Engineer: The target is small ribosomal subunit protein bS18.

Target sequence: MTNQNQSQTQTTQTVEKVSSRQKKKKRVCSFCVERIYDIDYKDVNRLKKFLTERGKIMPRRTTGNCARHQRQLTRAIKRARILALLPFIVE

Starting nanobody, numbered sequentially: QVQLVESGGRLVQTGGSLRLSCAASGDLSGIKAFGWFRQAPGKEREFVAAIEKKTGKAYYADSVAGRFTISRDNAKNTVALQMNSLKPEDTAIYYCAAGAELSSGHPYTYWGQGTQVTVSS

Computed backbone of the complex, before any changes:
Amino acid sequence: MTNQNQSQTQTTQTVEKVSSRQKKKKRVCSFCVERIYDIDYKDVNRLKKFLTERGKIMPRRTTGNCARHQRQLTRAIKRARILALLPFIVE
Amino acid sequence: QVQLVESGGRLVQTGGSLRLSCAASGDLSGIKAFGWFRQAPGKEREFVAAIEKKTGKAYYADSVAGRFTISRDNAKNTVALQMNSLKPEDTAIYYCAAGAELSSGHPYTYWGQGTQVTVSS
Repeated sequence: MTNQNQSQTQTTQTVEKVSSRQKKKKRVCSFCVERIYDIDYKDVNRLKKFLTERGKIMPRRTTGNCARHQRQLTRAIKRARILALLPFIVE
Repeated sequence: QVQLVESGGRLVQTGGSLRLSCAASGDLSGIKAFGWFRQAPGKEREFVAAIEKKTGKAYYADSVAGRFTISRDNAKNTVALQMNSLKPEDTAIYYCAAGAELSSGHPYTYWGQGTQVTVSS
């Protein structure tokens, strides 16, 4: 009986050390934090930050934007492309 | 599928006016906007103006705002650029362009051959 308690205690401490590695997954909507109500399609420097290297619009999982701002972002980027305000990534 | 033909480019004097026209033909069902671009010698092609096909909303480069007007005649599928108060800096080949939302590259997929506008001092 006494020997079992020693083994359990040591194993428990080792597992807790390994499992204490927690990562912050703070994908908060930067537009909400900055209190931007409407996304301006003319603000090309800001819009560029949400494009991949090939020019695709980053998905919501990657941006952390709320649903409202992600819809606005998508519309703003598509409009900016049609109006030639954004440079295109050419393969 | 879409053909664009510009016309109206010529020599004009500083302060003059000129109207460019672009005839669009073919299958326009996927087109979302028409635009005018220009390229001066030794420079990259630059945006001048665009008009949304559905709404008729117009957009202009800062360098031409208040001097140029883009318009569209839906019945004839023509796009016009009225250019007033012309300056020597407006000298360029002017290109009509048409674009669809789904282009993975440049949004303007279709281009005309261009028309020369020359503004003399």

Analyst: All structures and binding effects here are computed estimates, untested by experiment.

Engineer: Does the binder variant Y59→I/P107→E gain or lose affinity relative to the start?

Analyst: It loses predicted affinity, so the start remains the running best. Originally, Y59 in CDR2 rests against target L83, and P107 in CDR3 against target F88. The variant has no reliable pose. Shrinking one hydrophobic contact or putting a charge at the other could be responsible.

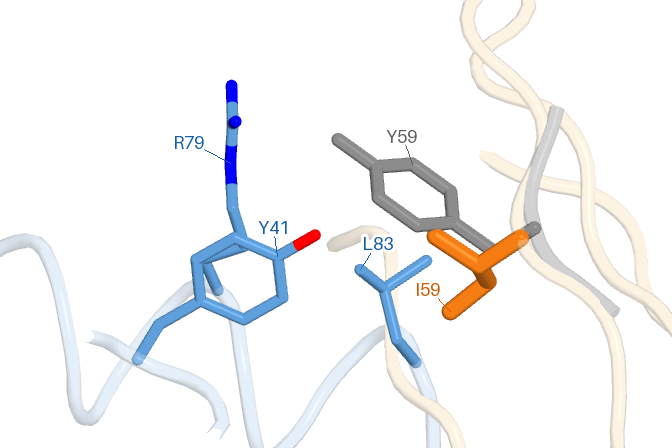
Y59→I overlaid on the earlier pose near target Y41, R79 and L83, with the old side chain gray, the new one orange and target residues blue. Throughout, dashed lines are the polar contacts of just the one model drawn; a bond that most other predictions lack is treated as absent in the text.

Engineer: In which direction does H106→M push binding?

Analyst: Downward, in the prediction, and the pose becomes uncertain. H106 in CDR3 has no stable target contact at this stage, so the contacts don't explain the loss.

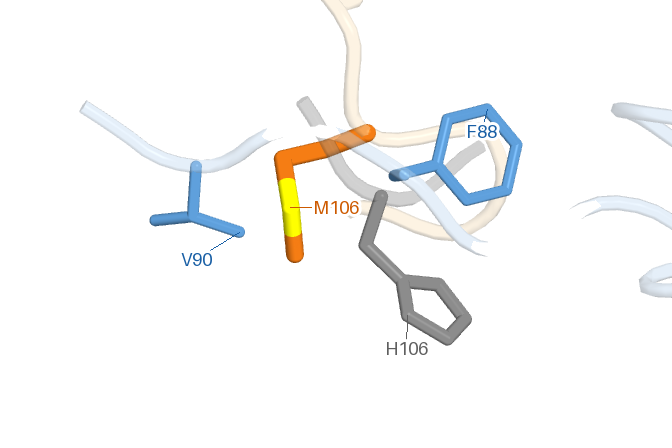
H106→M overlaid on the earlier pose near target F88 and V90.

Engineer: Does E101→G/G105→F/P107→R/Y108→Q bind more or less avidly than the running best?

Analyst: Less avidly, as modeled, with no dependable pose. Among these CDR3 residues, E101 has no stable contact, G105 grazes target F88 and P107 rests on it. Y108 lies against target I82 and hydrogen-bonds to its backbone. Losing that tyrosine may matter, but four simultaneous mutations obscure the cause.

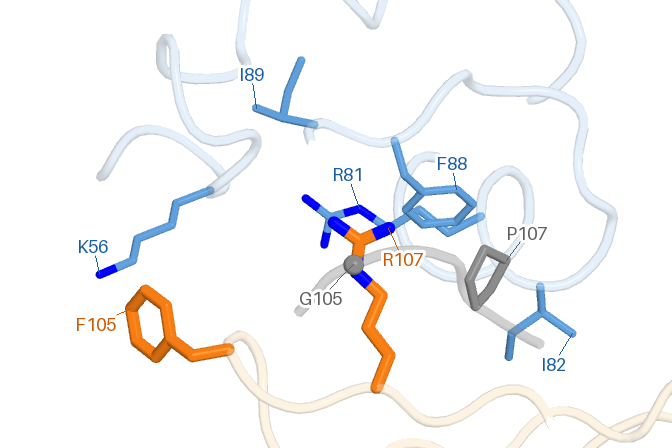
P107→R and G105→F overlaid on the earlier pose near target R81, I82 and F88.

Engineer: Does A33→V/G99→M/L102→V/S103→W gain or lose affinity?

Analyst: It gains predicted affinity and becomes the running best, with a shifted pose. A33 in CDR1 only brushes target I82, and the three original CDR3 residues have no stable contacts. Now V33 and M99 both press on I82, W103 grazes target G55, and V102 stays free. More hydrophobic cover over I82 plausibly helps, though no single mutation can take the credit.

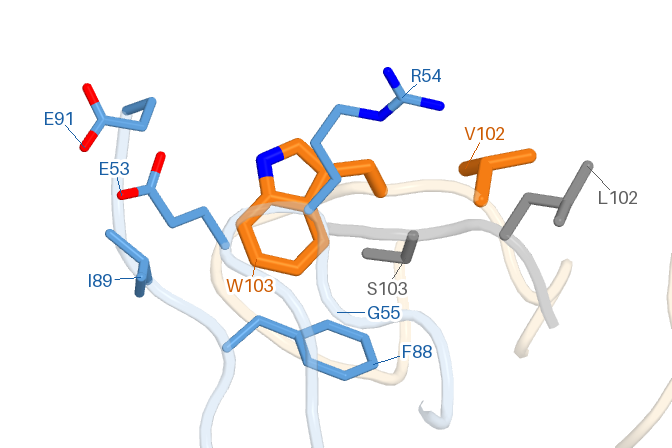
S103→W and L102→V near target R54, G55 and F88, with the old binder overlaid on the new pose.

Engineer: Which way does A50→V/Y59→H/H106→N/Y108→I move binding?

Analyst: Sharply downward, by prediction, leaving no trustworthy pose. In the running best, A50 in CDR2 skims target I82, Y59 covers R79, I82 and L83, H106 brushes F88, and Y108 holds I82. Replacing both tyrosines may strip much of the cover from that target helix.

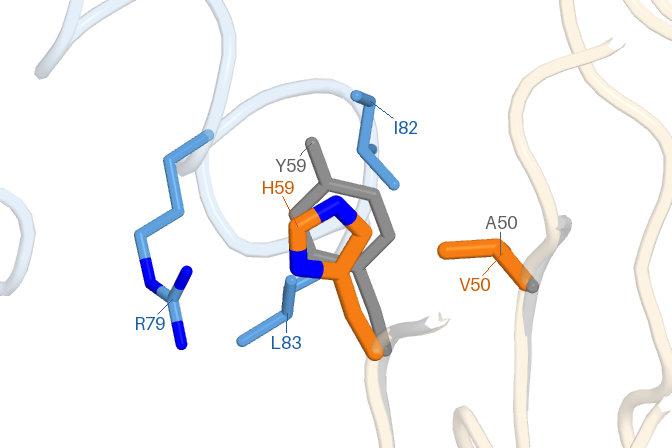
Y59→H and A50→V overlaid on the earlier pose near target R79, I82 and L83.

Engineer: Does A50→L alone bind more or less avidly?

Analyst: Far less avidly, the model suggests, and no pose is convincing. Alanine's light touch on target I82 might look like a gap to fill, but the position probably lacks room for a larger side chain.

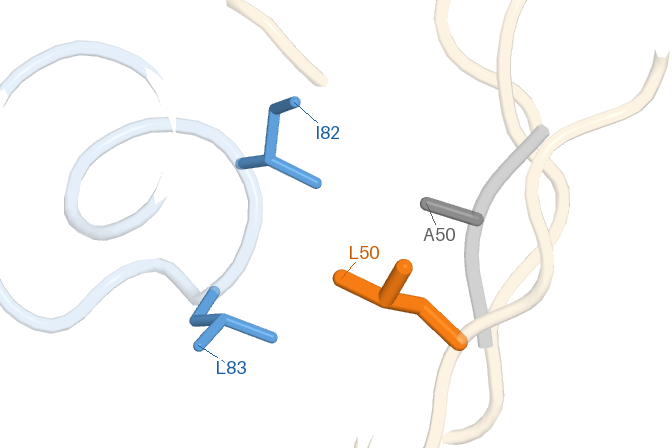
A50→L near target I82 and L83.

Engineer: Is S104→R/Y108→Q a gain or a loss?

Analyst: A large predicted loss, without a settled pose. S104 in CDR3 has no stable contact, while Y108 supplies packing and a hydrogen bond at target I82. Glutamine can hydrogen-bond but lacks the ring, and arginine may be unwelcome on such a basic target. Either could hurt.

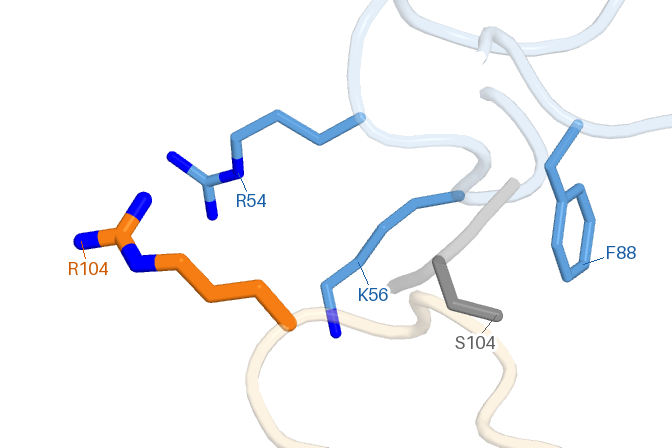
S104→R overlaid on the earlier pose near target R54, K56 and F88.

Engineer: In which direction does P107→G push binding?

Analyst: Upward, as computed, and this is the new running best. Proline rests on target F88, whereas glycine hardly reaches it. Elsewhere, binder M99 loses its packing on target I82, and V102 gains packing on R81. I infer that a more flexible backbone lets CDR3 settle better, outweighing the lost contacts.

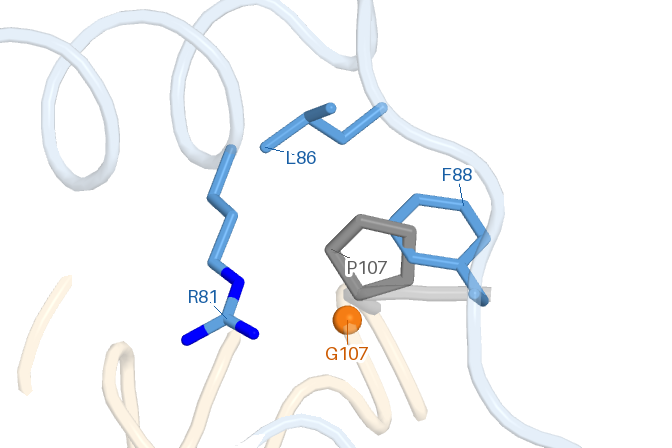
P107→G near target R81, L86 and F88.

Engineer: Does G30→S/K53→W bind more or less avidly?

Analyst: About equally avidly in the prediction, so neither mutation is kept. Position 30 in CDR1 and position 53 in CDR2 make no lasting target contact before or after. Even tryptophan seems to add little without a surface to meet.

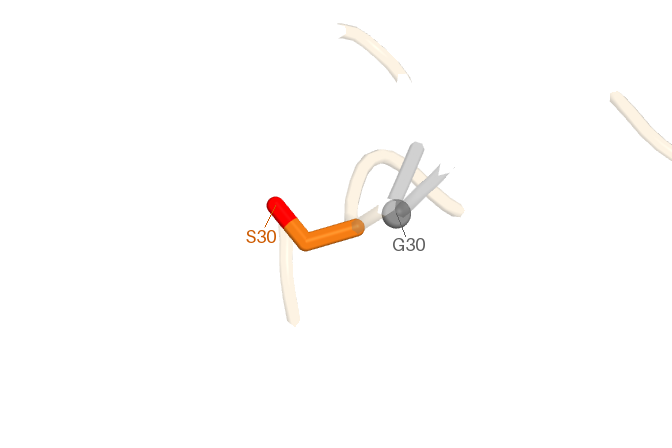
G30→S, with no target residue close enough to draw.

Engineer: Does V102→A gain or lose affinity?

Analyst: It loses predicted affinity. By now, V102 lies against target K78 and R81, and its backbone hydrogen-bonds to R81. Alanine merely grazes R81, and binder Y108 also loses its packing on I82. Lysine and arginine have long hydrocarbon stems, and valine probably supplies enough bulk to sit against them and steady the loop.

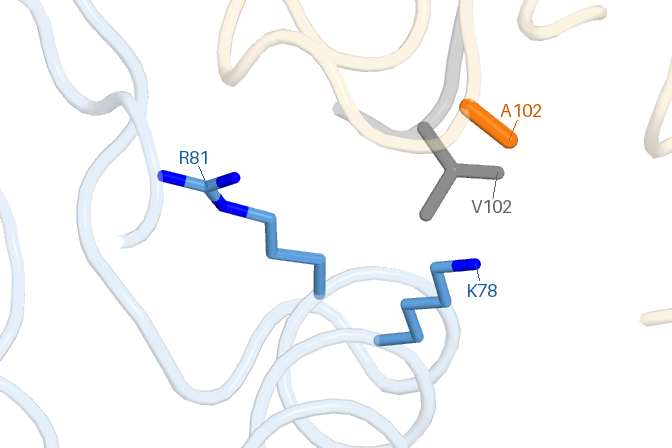
V102→A near target K78 and R81.

Engineer: Which way does W103→Y/G105→Y move binding?

Analyst: Downward, according to the model. Y103 keeps tryptophan's contacts with target I57, T74 and K78, and its backbone hydrogen bond to R81. Y105 rests on target I89 but loses glycine's backbone-to-backbone bond with it. Binder F47 and V102 gain packing on I82, while Y108 loses it, and V102 gives up both its bond and its packing at R81. Bulk at 105 may displace the loop, though the smaller ring at 103 could also contribute.

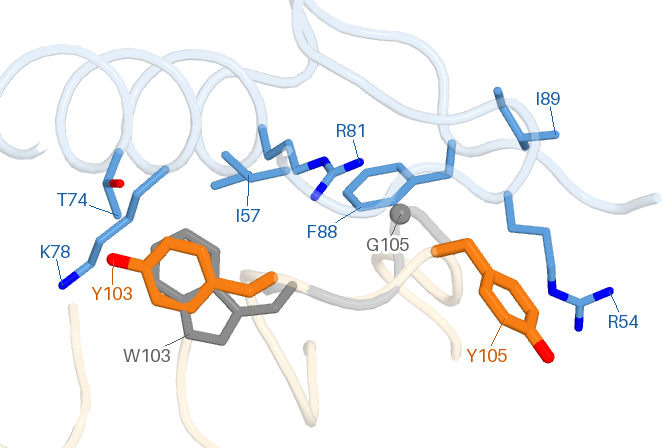
W103→Y and G105→Y near target I57, T74, K78, R81 and I89.

Engineer: On the present running best, does H106→M bind more or less avidly?

Analyst: About equally avidly, by prediction, and it isn't adopted. Histidine now hydrogen-bonds to the backbone of target I89, and methionine trades that for packing on E91, perhaps an even exchange. The same mutation is unfavorable in the starting design, so its effect appears to depend on the surrounding binder.

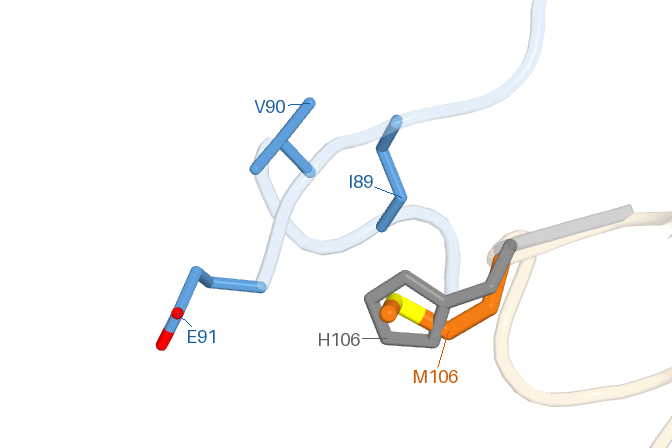
H106→M near target I89, V90 and E91.

Engineer: Is Y59→M/M99→I a gain or a loss?

Analyst: A predicted loss. M59 keeps tyrosine's contacts with target R79 and I82 and adds L83. I99 rests on F88, whereas M99 skims R81 and I82. However, binder E52 loses its salt bridge to target K78, and V102 loses its packing on K78 and its backbone bond to R81. The added hydrophobic contacts apparently cannot repay those losses.

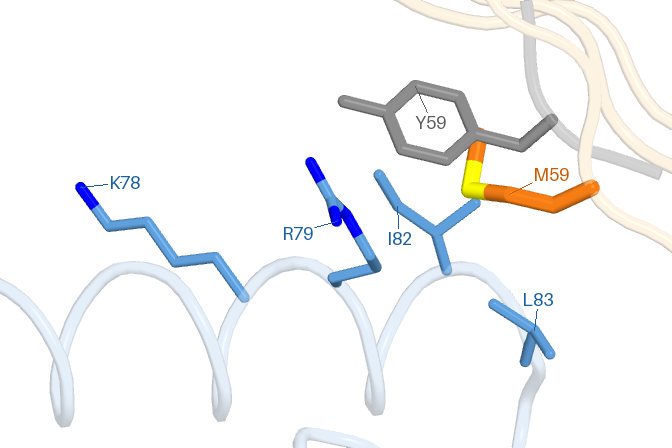
Y59→M near target K78, R79, I82 and L83.

Engineer: In which direction does S29→P/E101→D push binding?

Analyst: Upward in the model, and both mutations enter the running best. Neither position 29 in CDR1 nor 101 in CDR3 holds a stable target contact before or after, so the contacts offer no explanation. Proline might stiffen its loop, but that is conjecture.

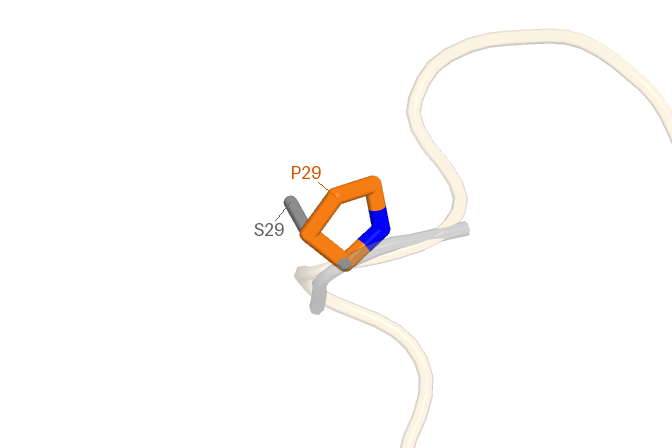
S29→P, with no target residue close enough to draw.

Engineer: Does A50→N/G105→A bind more or less avidly?

Analyst: Far less avidly, as predicted, with no credible pose. Both mutations enlarge small residues: A50 beside target I82, and G105, whose backbone pairs with that of I89. Crowding at either site is plausible.

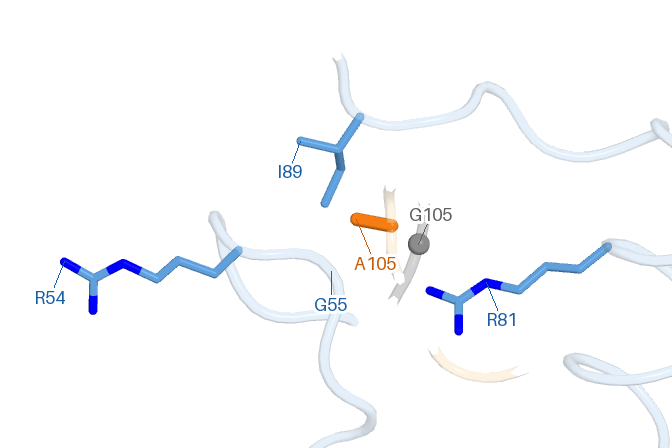
G105→A overlaid on the earlier pose near target R54, G55, R81 and I89.

Engineer: Does G105→V alone gain or lose affinity?

Analyst: It loses a great deal of predicted affinity. Valine keeps the backbone bond with target I89 and adds packing on G55 and I89. Binder V102 gains contact with I82 but loses its backbone bond to R81, as in the variant containing Y105. A side chain here seems to nudge the loop away from that bond.

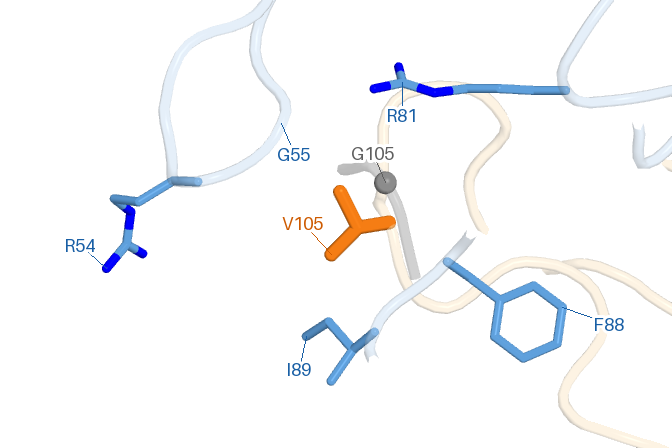
G105→V near target G55, R81 and I89.

Engineer: Which way does Y108→M move binding?

Analyst: Steeply downward, as computed, and the pose is no longer reliable. Tyrosine lies against target I82 and F88 and hydrogen-bonds to the I82 backbone. Methionine is hydrophobic but has neither ring nor hydroxyl. Needing both would also fit the poor predictions for variants with glutamine or isoleucine here.

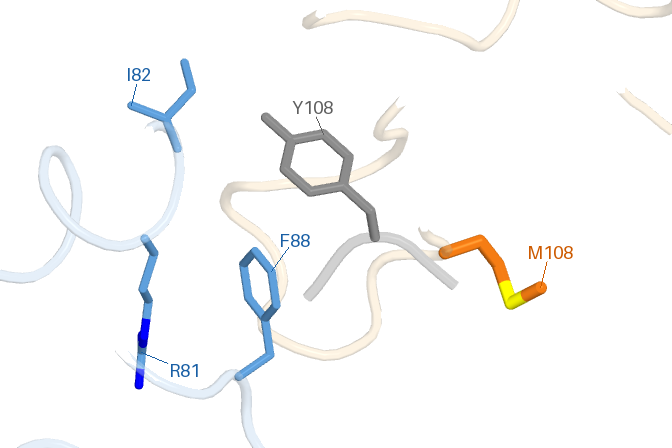
Y108→M near target R81, I82 and F88.

Engineer: Does G30→S alone bind more or less avidly?

Analyst: Equally avidly, near enough, in the prediction, so it isn't kept. Neither glycine nor serine engages the target from this CDR1 position.

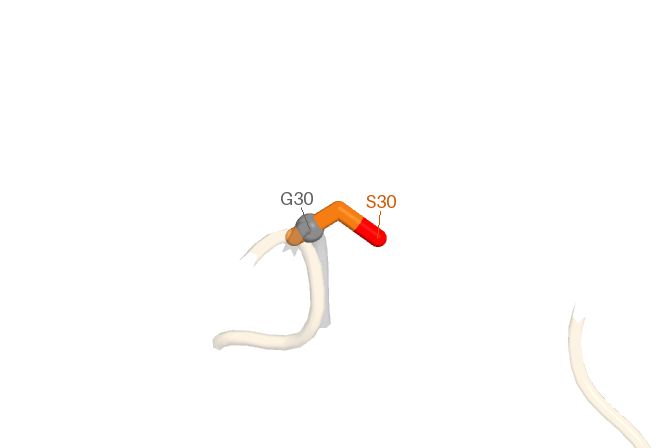
G30→S, with no target residue near enough to show.

Engineer: Which design is best overall?

Analyst: The one carrying S29→P/A33→V/G99→M/E101→D/L102→V/S103→W/P107→G. It is predicted to bind far better than the start, with moderate confidence in its interface.

Final sequence: QVQLVESGGRLVQTGGSLRLSCAASGDLPGIKVFGWFRQAPGKEREFVAAIEKKTGKAYYADSVAGRFTISRDNAKNTVALQMNSLKPEDTAIYYCAAMADVWSGHGYTYWGQGTQVTVSS

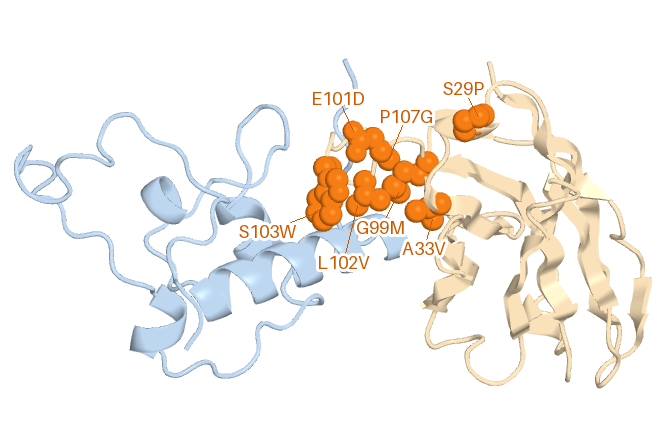
The final complex, with the target pale blue, the binder pale orange and side chains that differ from the start as orange spheres.

Engineer: What does this target want from a binder?

Analyst: The predictions favor hydrophobic cover around target I82, supplied by binder V33, Y59 and Y108, with framework F47 on target L83 and F37 on A84. Position 108 appears to need tyrosine's combination of ring and hydrogen bond. In CDR3, they favor valine at 102 and a large aromatic at 103, lying against target K78 while their backbones bond to R81. Glycine is preferred at 105, pairing with target I89, and flexible glycine beats proline at 107. Acidic binder residues E52 and D62 complement target K78 and K42.

The predictions argue against enlarging binder A50 or G105, shrinking V102, replacing Y108, or adding hydrophobic contacts at the expense of the bonds to target K78 and R81.